The starting design is a 112-residue nanobody modelled against a YbjN domain-containing protein from Corynebacterium sanguinis.

Target: MAEHVTQDRIEALLTDLKLNHFRDSFDGMTRTGFPGLVCYFDVNPRGFKVTTHWLGAATTRHEAIELGLVLNQLNHELRHVRAHPVARGDGKTSVLFEAPFLTAGAVTDTQLRQVIEFYFSTIHRARDVLERRVPHLASKGFPR

Starting binder: EVQLVESGGGLVQAGGSLRLSCVASGITSHLVATAWYRQPPGNERDWVATILFDQTRYADSVKGRFTVSRDNAKNTLYLQMNSLEPEDTATYYCWDLFKLIWGQGTLVTVSS

Co-folded model of the target and the binder:
Amino acid sequence: MAEHVTQDRIEALLTDLKLNHFRDSFDGMTRTGFPGLVCYFDVNPRGFKVTTHWLGAATTRHEAIELGLVLNQLNHELRHVRAHPVARGDGKTSVLFEAPFLTAGAVTDTQLRQVIEFYFSTIHRARDVLERRVPHLASKGFPR
Amino acid sequence: EVQLVESGGGLVQAGGSLRLSCVASGITSHLVATAWYRQPPGNERDWVATILFDQTRYADSVKGRFTVSRDNAKNTLYLQMNSLEPEDTATYYCWDLFKLIWGQGTLVTVSS
Repeated sequence: MAEHVTQDRIEALLTDLKLNHFRDSFDGMTRTGFPGLVCYFDVNPRGFKVTTHWLGAATTRHEAIELGLVLNQLNHELRHVRAHPVARGDGKTSVLFEAPFLTAGAVTDTQLRQVIEFYFSTIHRARDVLERRVPHLASKGFPR
Repeated sequence: EVQLVESGGGLVQAGGSLRLSCVASGITSHLVATAWYRQPPGNERDWVATILFDQTRYADSVKGRFTVSRDNAKNTLYLQMNSLEPEDTATYYCWDLFKLIWGQGTLVTVSS
């Protein structure tokens, strides 16, 4: 049966997928993570947005330029998901993946699972490209 | 608005122990998604340890000596540092993996 997306429905799906998650009481968003990636779900009446931070970073200007070139190439290959360089408060440049999913208010459990599995598959491939092309920028704390 | 605050640093003799704390106001993600880094004097920040949900990872240089733990009631993460060596001298930072924010750091000095 098609129903509105809620954090509870997302969490039930993550449980079925055997993925660790928690809901941050501060903003009400469900969070999950994978090696080198941390994700959160922003639910609104029109659907939801999934945001993922790649945990690598560029420290120098040359590294940030190098990263930007890789992201430009990556974005030509991605569907529905976009990768953005983002400035951190500490002067480093990190990467954010985003995908909005407009559900017009309701989706079935099968549709929700398909969209979220597509998103996770896409960001894993994107992470693997980043870590192959710019391994020196990958987070040391999350070797695979 | 949201901050991470490290504490527990200080001067310790080689072979000694310290426990560092990381407390966050207004966020709980640091309980499940935090990395510890350290910055030795004149050097870049080096990774020390990570907790992500039920997984922990440690840099080779600290394996067996350092342990990450959490206290949900106090909204606090700990780094227990045993068998300290002079090369462990550094400013220690916690890093919230979801908010991508650093704490201000706490200085650990290990004398020979």

Residues are numbered sequentially along each chain, not by an antibody scheme. The binder's Phe53 (CDR2) and Phe98 (CDR3) sit on target strands around Phe22 and Thr32. Its Trp47, Thr50, Leu52 and Arg57 meet the target loop running from Lys140 to Pro143, while its Trp95 and Trp102 reach target Arg88 and Asp90. All structures and binding changes here are computed, and none has been confirmed by measurement.

## Design 1: S29D/F98V

Problem: Following S29D/F98V, how does binding compare with the starting design?

Solution: It is predicted to be far worse. Binder Ser29 originally touches target Phe22, and binder Phe98 nestles among target Phe22, Arg31, Thr32 and Val38. The variant has no reliable placement. Valine may underfill that site, though the new aspartate could also contribute.

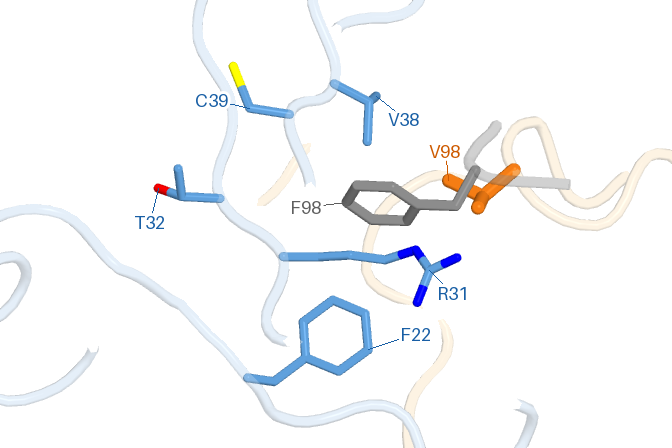
F98V, with the old side chain gray, the new one orange, and target Phe22, Arg31, Thr32 and Val38 blue. Each close-up shows one of several predicted models, with close polar atoms joined by dashes; some don't hold up in repeat predictions, and the text doesn't count them.

## Design 2: F98W

Problem: Is binding better after F98W, or not?

Solution: No, it is predicted to be worse. The binding arrangement becomes uncertain, so there are no new contacts to inspect. Tryptophan keeps an aromatic face but may be too bulky between target Phe22 and Val38.

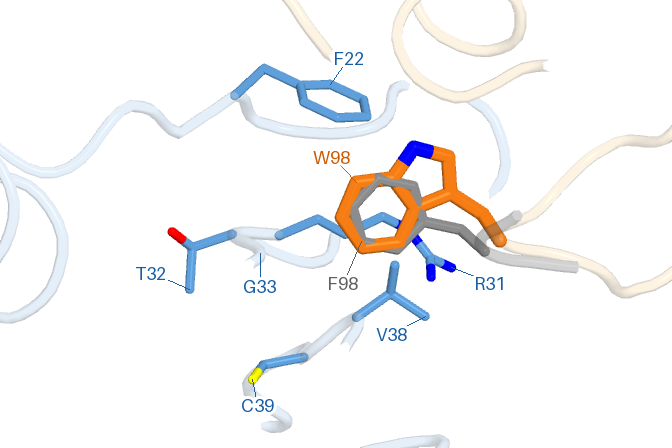
F98W beside target Phe22, Arg31, Thr32 and Val38.

## Design 3: F53W/K99R

Problem: Imagine changing only F53W/K99R. How would affinity compare?

Solution: Predicted affinity is higher, and this becomes the working design. Binder Trp53 keeps phenylalanine's contacts with target Asn20, His21, Phe22 and Thr32 using a broader ring. Binder Lys99 sits near the like-charged target Arg31, whereas its replacement Arg99 forms a salt bridge with target Asp24. Either mutation could account for the gain.

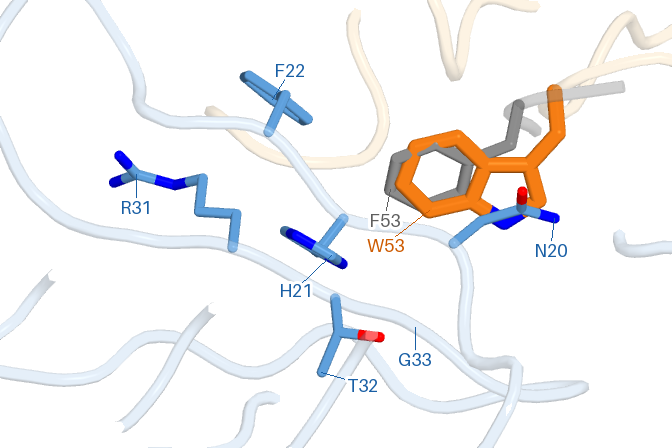
F53W beside target Asn20, His21, Phe22 and Thr32.

## Design 4: I27M/T50S

Problem: What would you expect I27M/T50S to do to binding strength?

Solution: Weaken it greatly, by prediction. In the working design, binder Ile27 rests against target Phe26, and binder Thr50 hydrogen-bonds to the backbone of target Gly141. The variant cannot be placed with confidence. Both mutations remove branching near the backbone, which may help hold those contacts in position.

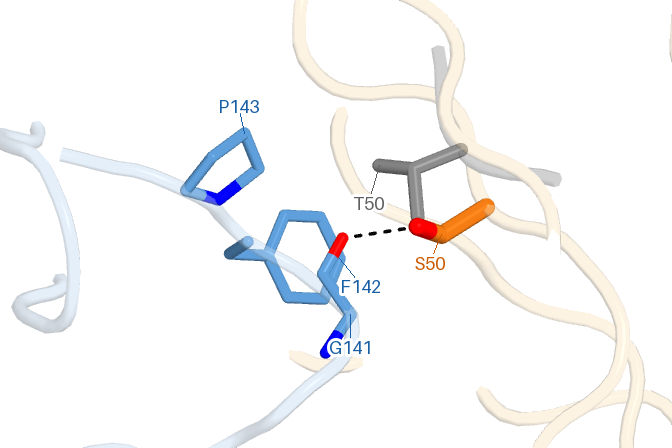
T50S beside target Gly141, Phe142 and Pro143.

## Design 5: R57Y

Problem: Following R57Y, how does the binder compare with the working design?

Solution: It is predicted to bind better, so R57Y is carried forward. Where arginine touches target Pro143, tyrosine lies against target Pro35 and Phe142. Binder Trp47 and Thr50 also gain contact with that phenylalanine, and binder Leu52 with target Phe34. A ring probably suits this nonpolar patch better than a flexible, charged chain.

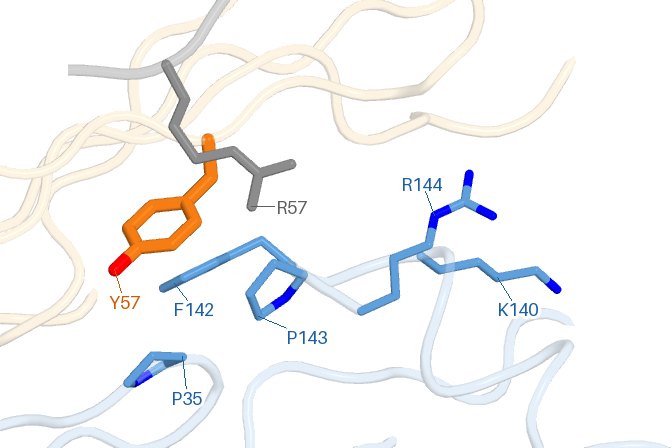
R57Y beside target Pro35, Phe142 and Pro143.

## Design 6: W53F

Problem: Does W53F improve binding, or not?

Solution: No, computed binding is far worse. Phenylalanine still touches target Asn20, His21, Phe22 and Thr32, but the hydrogen bond that Trp53 now makes to the target's Gly33 backbone disappears. Binder Trp47 and Leu52 also lose target Phe142. This lone reversal supports tryptophan, probably for its ring NH as well as its size.

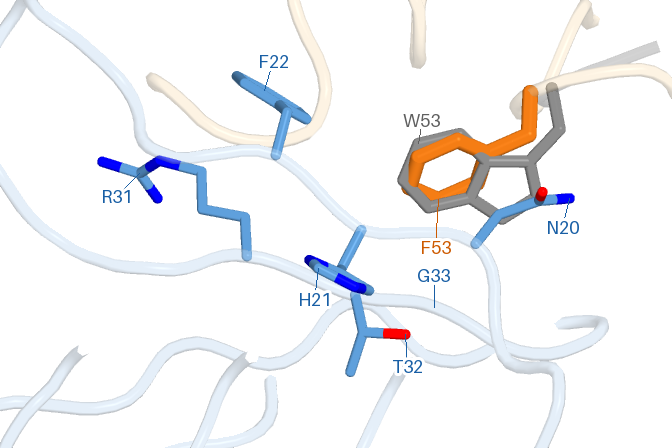
W53F beside target Asn20, Phe22, Thr32 and Gly33.

## Design 7: L52T

Problem: Picture the working design with only L52T changed. How would its affinity compare?

Solution: Modelled affinity is much lower. Leucine spans target Phe34, Pro35 and Phe142, while threonine reaches only Phe142. The binder shifts, and its Trp53 loses the hydrogen bond to target Gly33. A shorter, more polar side chain seems unable to fill this greasy patch.

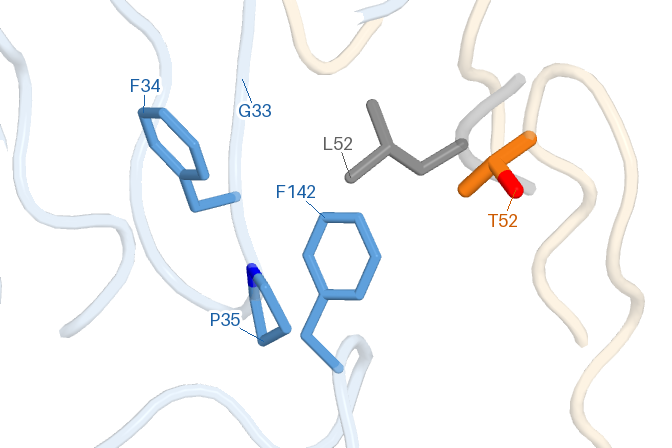
L52T beside target Phe34, Pro35 and Phe142.

## Design 8: V32E/L100D

Problem: What, if anything, should V32E/L100D do to binding?

Solution: It is expected to strengthen it, and both mutations join the working design. Binder Glu32 keeps valine's contact with target Phe22. Binder Asp100 trades leucine's contact with target His53 for contact with target Arg88 and a hydrogen bond to the Gly89 backbone. Elsewhere, binder Asp46 gains a salt bridge with target Lys140. Aspartate plausibly suits a site offering a backbone partner beside positive charge, but neither mutation is tested alone.

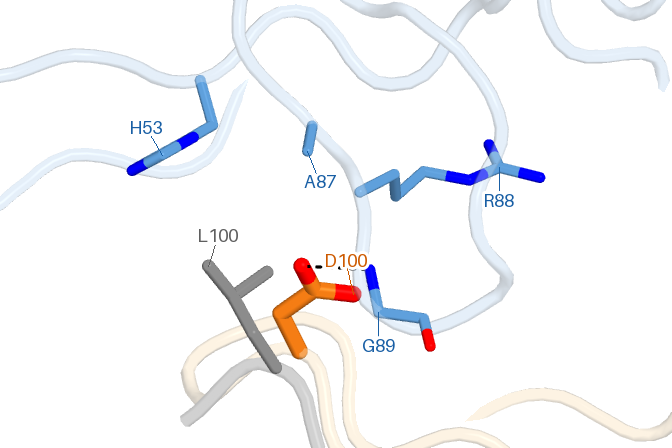
L100D beside target His53, Arg88 and Gly89.

## Design 9: Y57F/F98L

Problem: After Y57F/F98L, how does binding compare with the working design?

Solution: It is predicted to be far worse, with no dependable complex. Beforehand, binder Tyr57 touches target Phe142 and Pro143, while binder Phe98 fills the site beside target Phe22 and hydrogen-bonds through its backbone to target Arg31. Losing the hydroxyl at 57, the ring at 98, or both could be responsible.

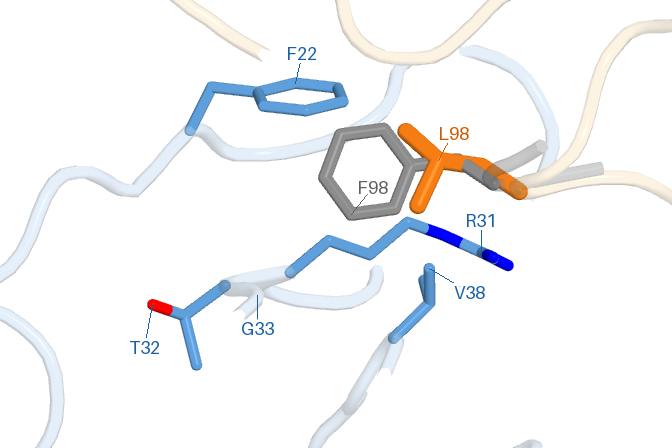
F98L beside target Phe22, Arg31, Gly33 and Val38.

## Design 10: W53S/Y57L

Problem: Is binding better with W53S/Y57L?

Solution: No, the prediction is much worse, and the binder's position is unresolved. Serine probably cannot cover target Asn20, His21 and Phe22 as tryptophan does, and leucine offers no aromatic face to target Phe142 and Pro143. The separate costs are unknown.

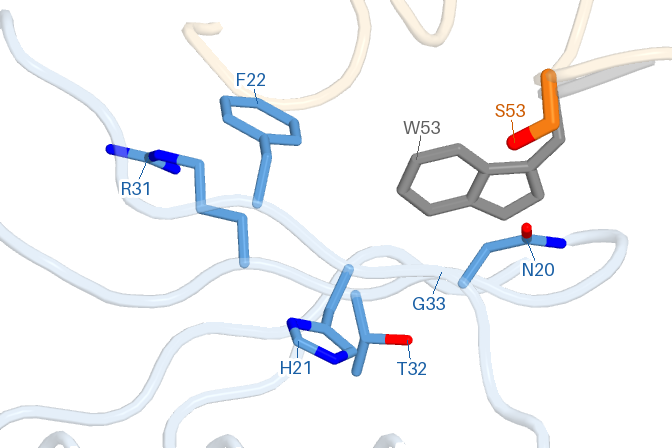
W53S, laid onto the earlier design's pose, beside target Asn20, His21, Phe22 and Gly33.

## Design 11: L52I/F98L

Problem: Suppose the binder differs only by L52I/F98L. Where would its affinity stand?

Solution: Far lower, by prediction, and no trustworthy arrangement emerges. Isoleucine branches differently from leucine, which may disturb the fit against target Phe34, Pro35 and Phe142. F98L again removes the ring beside target Phe22, making it a suspect, although it never appears alone.

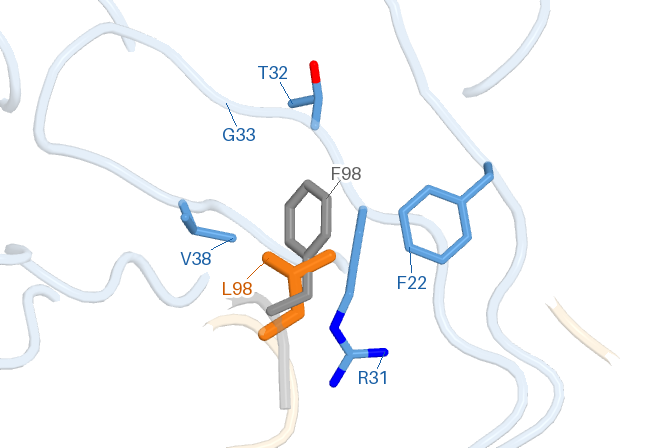
F98L beside target Phe22, Arg31, Thr32 and Val38.

## Design 12: H30F/W95L

Problem: What effect would you expect from H30F/W95L?

Solution: Weaker binding is predicted. Binder His30 touches target Phe22 and binder Trp95 lies against target Arg88, but neither replacement holds a consistent contact. Binder Thr50 also loses its hydrogen bond to target Gly141. Tryptophan's broad ring may suit arginine better than leucine does, though either mutation could matter.

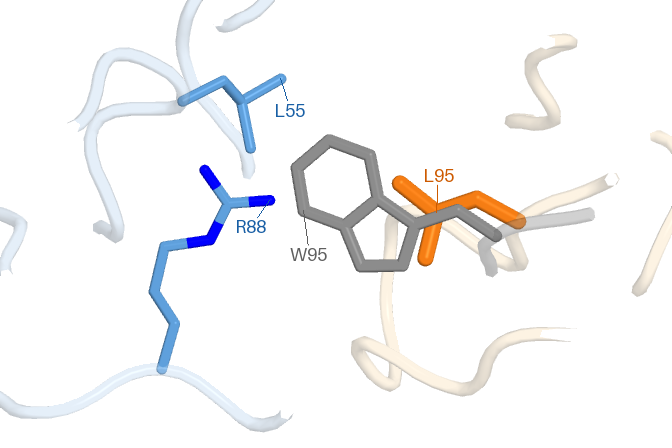
W95L beside target Leu55 and Arg88.

## Design 13: W53Y/F98I

Problem: Following W53Y/F98I, how does the binder compare?

Solution: It is computed to bind far worse, without a credible placement. Tyrosine may not reproduce tryptophan's hydrogen bond to target Gly33, and branched isoleucine may fit poorly where a flat ring meets target Phe22 and Val38.

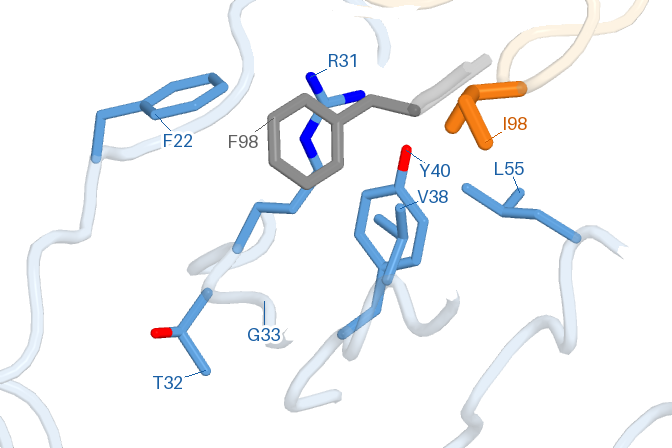
F98I beside target Phe22, Arg31, Val38 and Tyr40.

## Design 14: Y57D/D100E

Problem: Does Y57D/D100E make binding better, or not?

Solution: No, predicted binding is far worse. Binder Asp57 keeps target Pro143 but loses Phe142. Binder Glu100 gives up target Arg88 and the Gly89 hydrogen bond, only grazing target His53. Charge probably suits the nonpolar patch poorly, and glutamate may be too long for aspartate's niche.

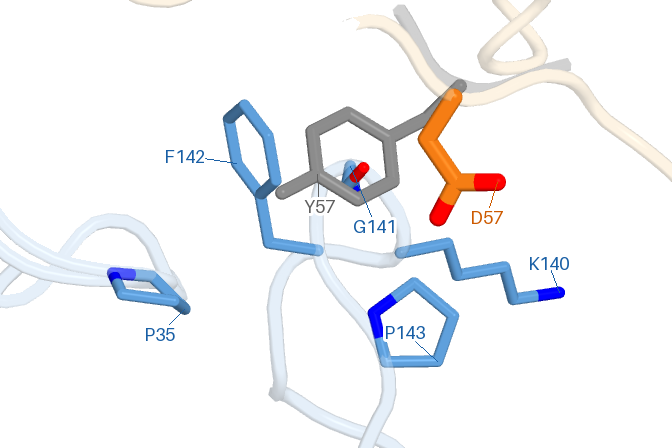
Y57D beside target Pro35, Phe142 and Pro143.

## Design 15: F98R

Problem: Imagine F98R as the only change. How would affinity compare?

Solution: Predicted affinity is much lower, and no clear binding mode remains. Arginine would bring a flexible, positive side chain to the ring's place among target Phe22, Thr32 and Val38, next to target Arg31. Lost packing and charge repulsion are both plausible.

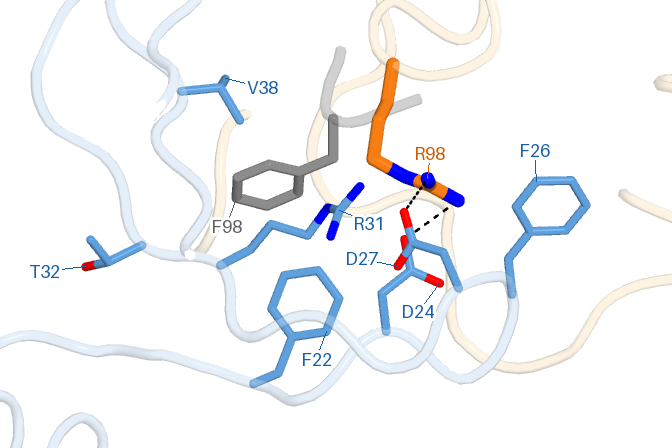
F98R beside target Phe22, Asp24, Arg31 and Val38.

## Design 16: Y57D/F98S

Problem: What would you expect Y57D/F98S to do to binding?

Solution: Weaken it greatly, according to the prediction. Binder Asp57 merely brushes target Pro143, and binder Ser98 loses target Phe22 and scarcely reaches Arg31 and Val38. The binder shifts and gains hydrogen bonds to target Ser25, which apparently cannot make up for the missing rings.

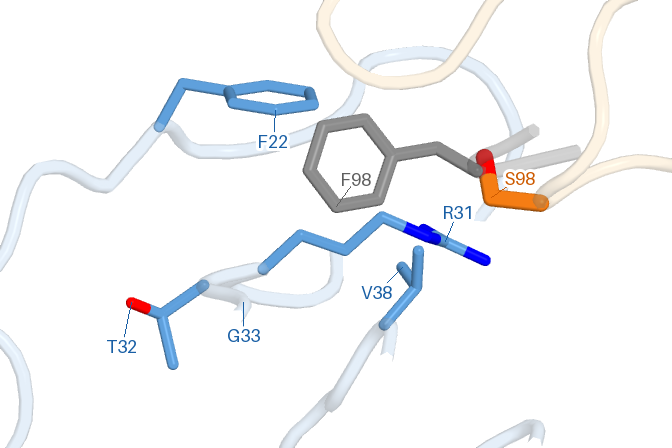
F98S beside target Phe22, Arg31, Thr32 and Val38.

## The resulting binder

Design 8 is the best overall. It carries V32E/F53W/R57Y/K99R/L100D and is predicted to bind far better than the start, with a confidently modelled interface.

Final binder: EVQLVESGGGLVQAGGSLRLSCVASGITSHLEATAWYRQPPGNERDWVATILWDQTYYADSVKGRFTVSRDNAKNTLYLQMNSLEPEDTATYYCWDLFRDIWGQGTLVTVSS

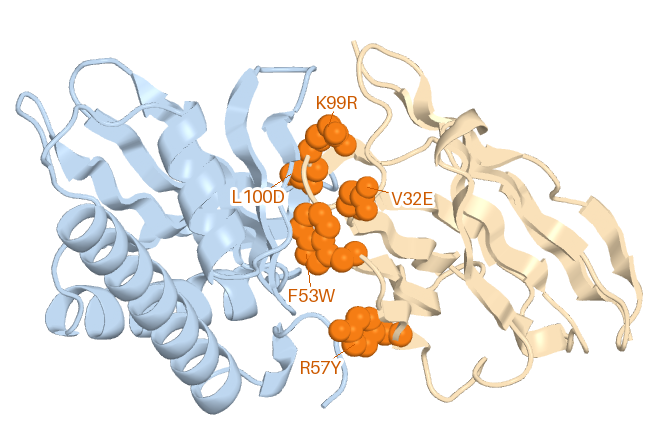
The final complex, with the target pale blue, the binder pale orange and side chains that differ from the start as orange spheres.

## What this target wants

The predictions favor well-fitted aromatic rings around target Phe22. At binder position 98 that means phenylalanine: tryptophan and arginine each do worse alone, and every pair containing a smaller replacement does much worse. At binder position 53 it means tryptophan, which can also hydrogen-bond to target Gly33. Against the target patch formed by Phe34, Pro35, Phe142 and Pro143, they favor binder Leu52 and Tyr57.

Around this core, the favored binder pairs Arg99 with target Asp24, Asp100 with target Arg88 and Gly89, Trp95 with target Arg88, and Thr50 with target Gly141. These preferences are less certain because they come from paired mutations. The predictions argue against shrinking the core side chains, putting charge in their place, or assuming that a chemically similar residue will fit equally well.